Designing a minibinder against archaeal fibrillarin

This site on fibrillarin, an rRNA 2'-O-methyltransferase from Euryarchaeota, mixes aromatic and aliphatic side chains with charged groups and exposed backbone. A binder has to cover nonpolar surface while compensating the polar groups it takes away from water. All structures and effects on binding here come from computation, not experiment.

Target sequence: MLERLELLNPKYSKFIAFLHKKKISLDKNAKILYLGAAAGTTVSLFSKIVPNGVIYAVEFSWKPMRKLISLSEDLDNIIPLFFDANKPDEYKQYVELVDLIYEDISQKNQIEIANKNAELFLKDEGLLLTMLKTKSIDSTRNPREVASEEVQRLDTKFNILDIIILNPFYKDHTAIMARYNHKKE

Starting binder, 90 residues: MSEERVLKLIEKKKKQMKKHNKEALERIKKELGRELTEEEYEDLLYFALQNIAVIVKKEGIDIKEVFEKLYKKYPRLKRYKRKLEKIIKR

In silico complex, binder last:
């Protein structure tokens, strides 16, 4: 499935643009926490990648959430969660330990959100893939420099696997891929 | 777990959900600039059922009868039946 998605137009989603530059491996039974699900365009791709798994799709805005609910009626492995990703304790009871956290939230505290959710939900050796929008953090600085500084805000339990600039299709977006190790101090 | 204990647990969770729902409703009204439609209120009810399904799973309750009563009272909730059953089975 993932290899077939690499053939899609990278403008379709940030995840497709990422797949044009970096390979990722997910079991068909993988469990995913998706932060910033919006109306579910990319969530629907993950639903097909992990047909025996589950996607916990967190979205705070009502209009996109209604579209996500409708999508989930046809795609049984999508579980919409109408919560603020800043407050993961509020949805702790709904989410099991996951193999991947996918984050696409354009907030200045994006890395803090990733850290909070990883501490509660990310399995040992689990992956974080966060789509950092550097202009939302500092629009006056070099995007690579902003991304490098933001990467330093990740919990020390993360080992950085790659930092990938999503230009030209997603200007000023950088994908950060990291692996989580609960034992690391 | 007796049916009486299940009903008390549901009632306690209904009170907690009432506060959460009130806050969510105010946020939605502010975002929309209008009242919710009946269909929008029904979509919010899905999240209440989702919460009940999680409680049922954690407590190991046989909830078939409870959900069948809910589907009779609110027939349109049947569209969520498969989703709720998958939540329970996980």
């Amino acid at each position: 499935m993932l290899e077939r998605l690499e053939l899609l137009n990278p403008k379709y989603s940030k995840f497709i643009a990422f797949l044009h530059k970096k390979k990722i491996s997910l079991d068909k039974n993988a469990k995913i926490l998706y932060l910033g699900a919006a109306a579910g365009t990319t969530v629907s791709l993950f639903s097909k990648i992990v047909p025996n798994g589950v996607i916990y799709a967190v979205e705070f805005s009502w209009k996109p959430m209604r579209k996500l609910i409708s999508l989930s009626e046809d795609l049984d492995n999508i579980i919409p969660l109408f919560f603020d990703a800043n407050k993961p304790d509020e949805y702790k009871q709904y989410v099991e330990l996951v193999d991947l956290i996918y984050e696409d939230i354009s907030q200045k505290n994006q890395i803090e959100i990733a850290n909070k959710n990883a501490e509660l939900f990310l399995k040992d050796e689990g992956l974080l893939l966060t789509m950092l929008k550097t202009k939302s953090i500092d629009s006056t600085r070099n995007p690579r420099e902003v991304a490098s500084e933001e990467v330093q805000r990740l919990d020390t339990k993360f080992n950085i696997l790659d930092i990938i600039i999503l230009n030209p299709f997603y200007k000023d977006h950088t994908a950060i891929m990291a692996r989580y190790n609960h034992k690391k101090e | 777990m007796s049916e009486e204990r299940v009903l008390k647990l549901i009632e306690k969770k209904k009170k907690q959900m009432k506060k959460h729902n009130k806050e969510a409703l105010e946020r939605i009204k502010k975002e929309l600039g209008r009242e919710l439609t009946e269909e929008e209120y029904e979509d919010l009810l899905y999240f209440a059922l989702q919460n009940i399904a999680v409680i049922v799973k954690k407590e190991g309750i046989d909830i078939k009868e409870v959900f069948e009563k809910l589907y009779k009272k609110y027939p349109r909730l049947k569209r969520y039946k498969r989703k709720l059953e998958k939540i329970i089975k996980r």

1. Swapping R to L at position 27, in the binder's first helix, is predicted to destabilize the complex severely. The arginine hydrogen-bonds to the backbone of target F60 and lies against target F60 and F82. With leucine, the binder has no reliable placement. Losing the polar tip may be the cause, and the starting design remains the baseline.

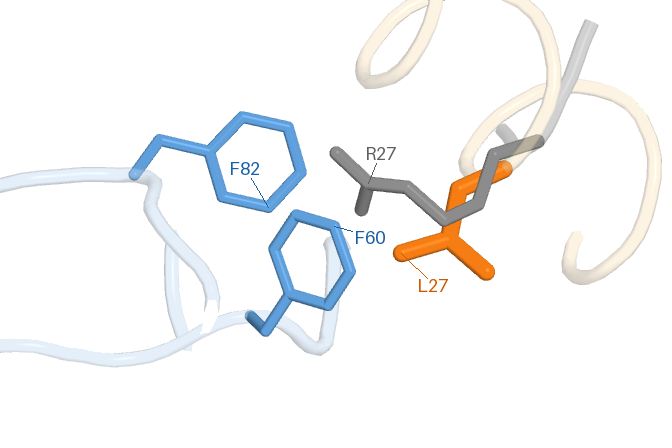
R to L at position 27 near target F60 and F82, with the old side chain gray, the new one orange and target residues blue. Each close-up shows one of several predicted models, with close polar atoms joined by dashes; some don't hold up in repeat predictions, and the text doesn't count them.

2. With L to Y at position 32, the modelled interaction gets weaker. This first-helix leucine rests against target W62 and K63. Tyrosine may be too bulky there, though the resulting pose is too uncertain to show it. Leucine stays.

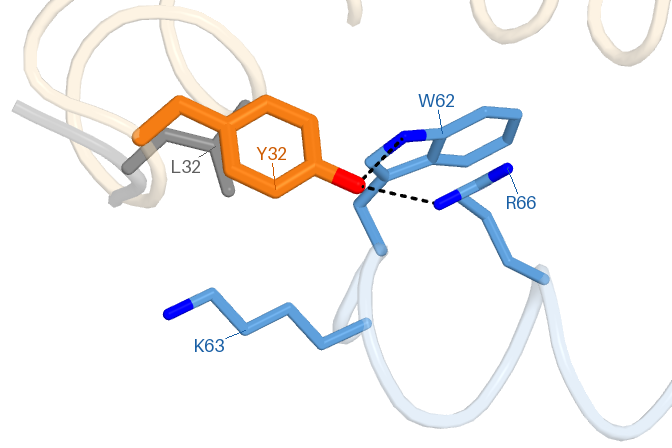
L to Y at position 32, with target W62, K63 and R66.

3. R to N at position 79, in the fourth helix, is predicted to be tolerated, without gain. Arginine forms a salt bridge with target E73, whereas asparagine makes no lasting contact. The bridge therefore seems to contribute little. The baseline is unchanged.

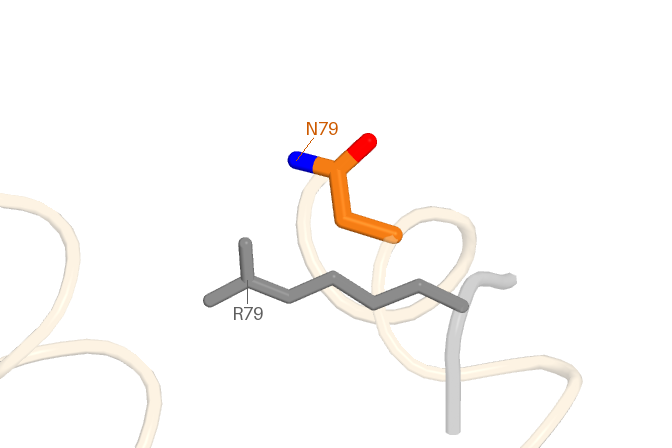
R to N at position 79, with the old binder overlaid on the new pose and no target residue near enough to draw.

4. Predicted affinity holds level for R to Y at position 82, also in the fourth helix. A salt bridge to target D76 gives way to a hydrogen bond and packing with the same residue, apparently an even trade. The baseline keeps arginine.

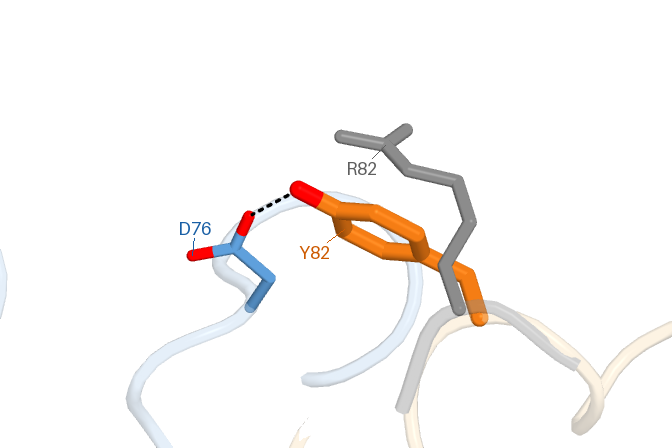
R to Y at position 82, beside target D76.

5. N to D at position 51, in the second helix, leaves the design about as likely to bind, by the model. Both side chains touch and hydrogen-bond to target Y94, suggesting that the added charge matters little. The swap is set aside.

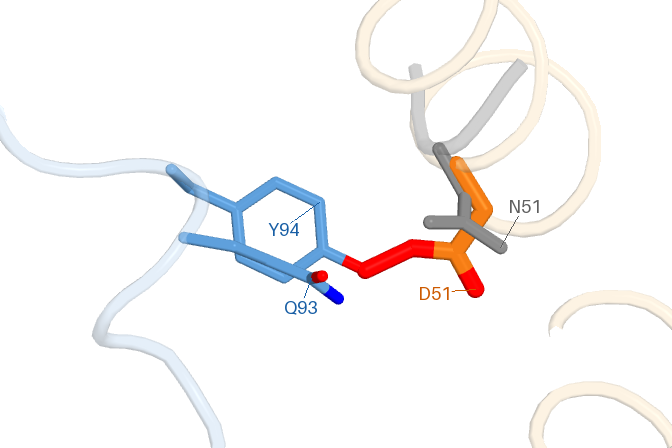
N to D at position 51, with target Q93 and Y94.

6. R to K at position 79 makes no real difference to predicted affinity. Lysine preserves the salt bridge to target E73 and packs against it, while binder R27 loses touch with target F82. As in trial 3, this position looks permissive, and the baseline stands.

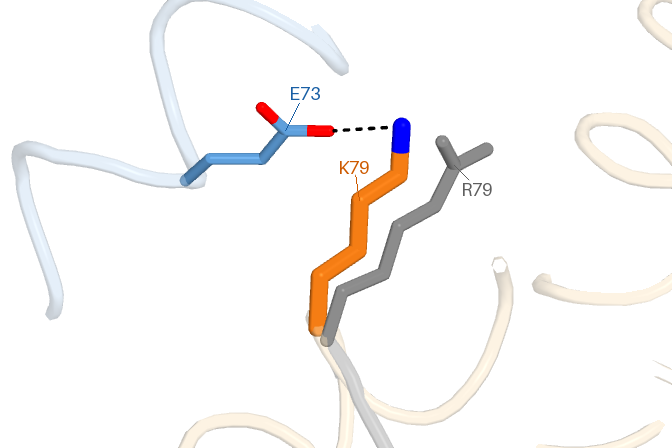
R to K at position 79, beside target E73.

7. After R to W at position 27, the design is far less likely to bind, by the model. No dependable pose emerges to replace arginine's contacts with target F60 and F82. Since both leucine and tryptophan fare badly, the position probably needs a flexible, polar side chain more than hydrophobic bulk. Arginine stays.

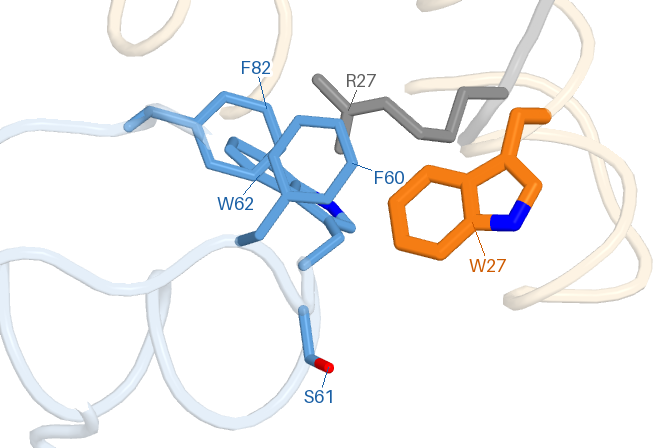
R to W at position 27, among target F60, S61, W62 and F82.

8. V to Y at position 54, in the binder's second helix, is predicted to stabilize the complex. Valine touches only target Y94, while tyrosine also reaches target I79, plausibly covering more nonpolar surface. Elsewhere, binder K86 gains a salt bridge to target D76, and binder R27 leaves target F82. This design becomes the baseline.

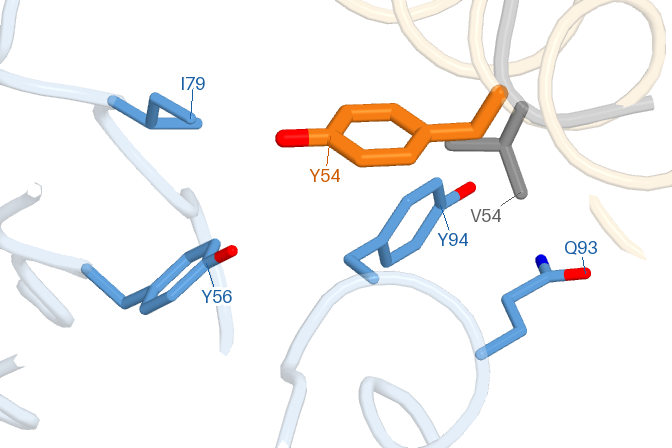
V to Y at position 54, with target Y56, I79, Q93 and Y94.

9. The modelled interaction is essentially unchanged by A to I at position 24, in the first helix. Isoleucine packs against target F82, which alanine only grazes, and binder E40 gains a hydrogen bond to target W62. However, binder H20 loses its bond to the target F82 backbone, and binder Y54 leaves target I79. These changes may cancel, and alanine is retained.

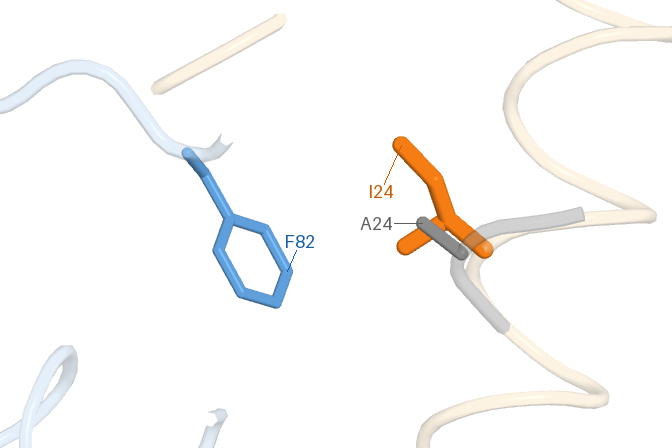
A to I at position 24, beside target F82.

10. Predicted affinity increases with K to F at position 86, in the fourth helix. Lysine pairs with target D76 alone, whereas the ring spreads across target V54, D76, N77 and I79. Broad packing seems worth more here than the salt bridge. Among other shifts, binder Y54 trades its contact with target I79 for a hydrogen bond to the target Y94 backbone. F86 joins Y54 in the baseline.

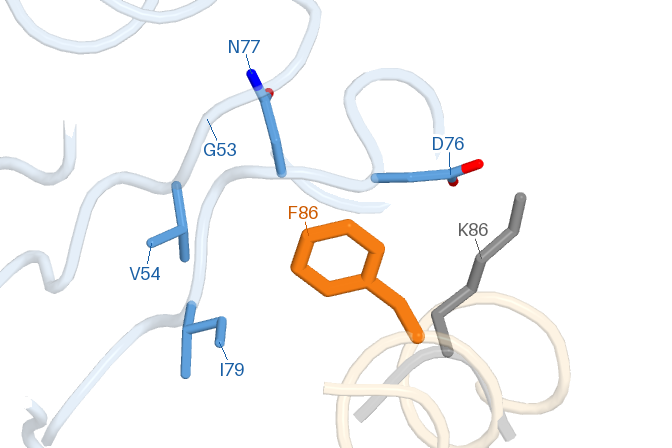
K to F at position 86, with target G53, V54, D76, N77 and I79.

11. Together, F to M at position 47 and F to I at position 86 are predicted to be highly damaging. Binder F47, in the second helix, contacts target M65, I69, P80 and F82, of which methionine keeps only I69 and P80. Isoleucine retains only target D76. Thinner packing at both sites probably explains the result, but their shares cannot be separated. Both swaps are dropped.

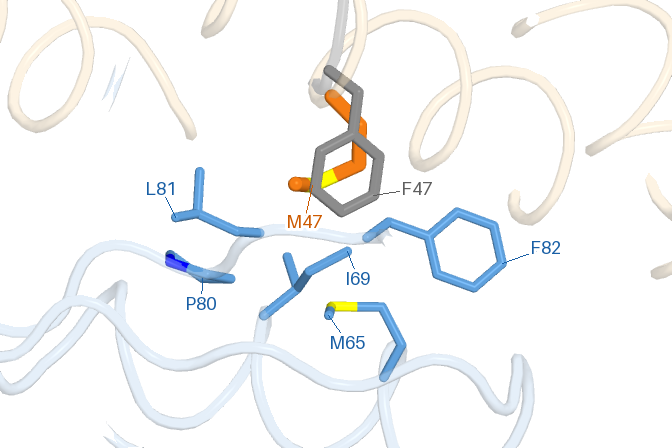
F to M at position 47, with target M65, I69, P80, L81 and F82.

12. E to K at position 65, in the binder's third helix, is predicted to be neutral. Neither side chain holds a contact with the target, which is probably why reversing the charge has so little effect. The baseline keeps glutamate.

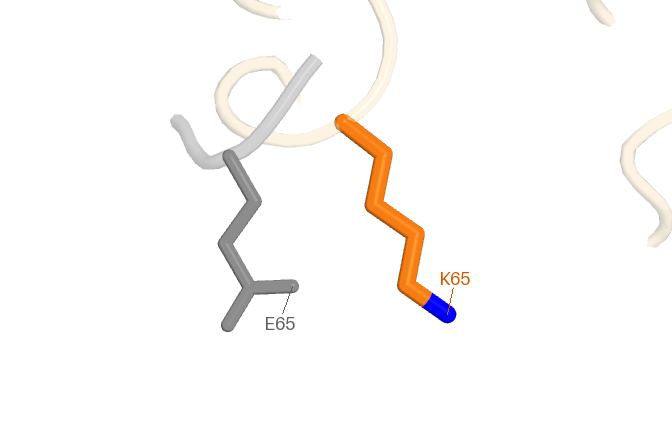
E to K at position 65, with no target residue close enough to show.

13. For N to E at position 51, predicted affinity stays about the same. Glutamate keeps the hydrogen bond to target Y94 and adds packing against it, while binder R82 settles against target D76. Asparagine, aspartate and glutamate thus appear interchangeable here. The swap is not carried forward.

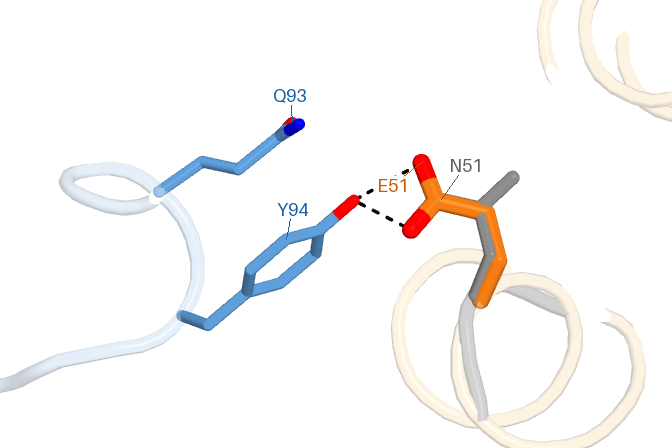
N to E at position 51, with target Q93 and Y94.

14. Predicted affinity decreases when L to I at position 36 is paired with F to S at position 47. Binder position 36 lies in a loop and engages the target in neither form. Serine merely brushes target F82, giving up the ring's packing, which is the likelier cause although it is not isolated. New hydrogen bonds from binder K13 to target Q93 and from binder R27 to the target F60 backbone do not compensate. The baseline stands.

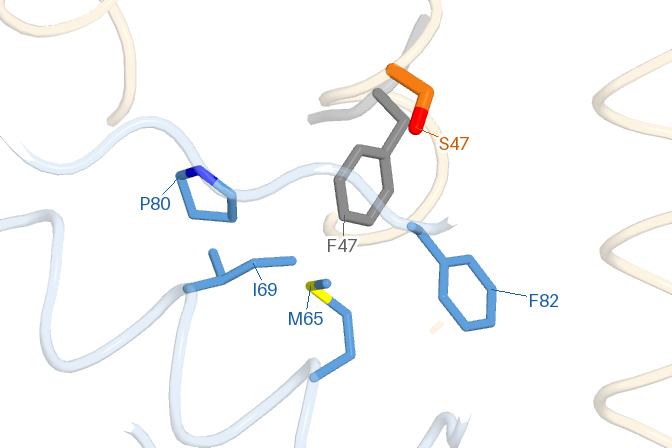
F to S at position 47, with target M65, I69, P80 and F82.

15. Combining I to P at position 63 with K to G at position 83 is predicted to be advantageous. Binder position 63, in the third helix, has no persistent target contact before or after. In the fourth helix, K83 hydrogen-bonds to the backbone of target S72, L75, D76 and I78, whereas glycine only skims D76. Binder Y80 gains packing against target E73, and binder R27 regains its bond to the target F60 backbone. The contacts do not readily explain the gain, and neither swap can be credited alone. Both enter the baseline.

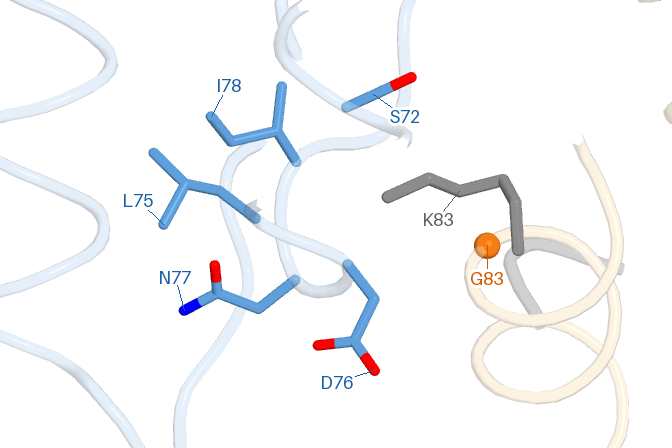
K to G at position 83, with target S72, L75, D76, N77 and I78.

16. F to E at position 86 is predicted to destabilize the complex. The ring's contacts with target V54, N77 and I79 disappear, and glutamate sits against the similarly charged target D76. Binder R90 also loses a salt bridge to target E96. Lost packing and charge repulsion probably both contribute, and phenylalanine stays.

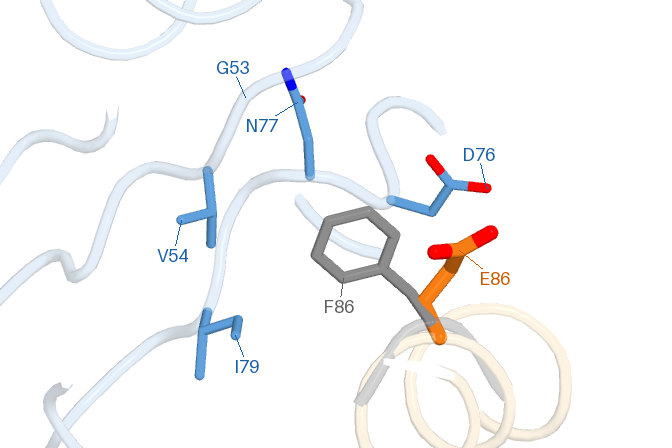
F to E at position 86, with target G53, V54, D76, N77 and I79.

The best design is the baseline from trial 15, carrying Y54, P63, G83 and F86. Its interface is confidently modelled, and it is predicted to be far more likely to bind than the starting design.

Final sequence: MSEERVLKLIEKKKKQMKKHNKEALERIKKELGRELTEEEYEDLLYFALQNIAYIVKKEGIDPKEVFEKLYKKYPRLKRYKRGLEFIIKR

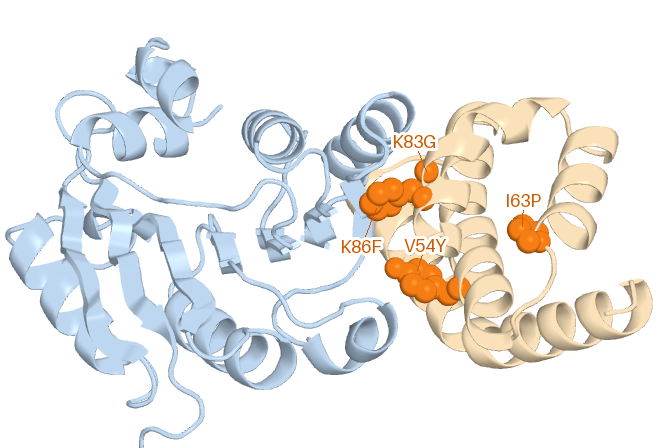
The whole final complex, with the target pale blue, the binder pale orange and side chains that differ from the start as orange spheres.

The predictions favor aromatic side chains at three binder positions: F47 over target M65, I69, P80 and F82; Y54 against target Y94; and F86 across target V54, D76, N77 and I79. In the first helix, they favor arginine at 27 beside target F60 and leucine at 32 against target W62 and K63. Binder I28, E31, E40, D43 and L44 also surround target W62, with E40 and D43 pairing with target R66, although no trial tests these positions. Proline at 63 and glycine at 83 are supported only as a pair.

Binder positions 24, 51, 65, 79 and 82 accept the alternatives tried, and the salt bridges from 79 and 82 each appear dispensable. By the model, the things to avoid are hydrophobic replacements at 27, tyrosine at 32, charged side chains at 86 and, on the evidence of paired swaps, removing the ring at 47.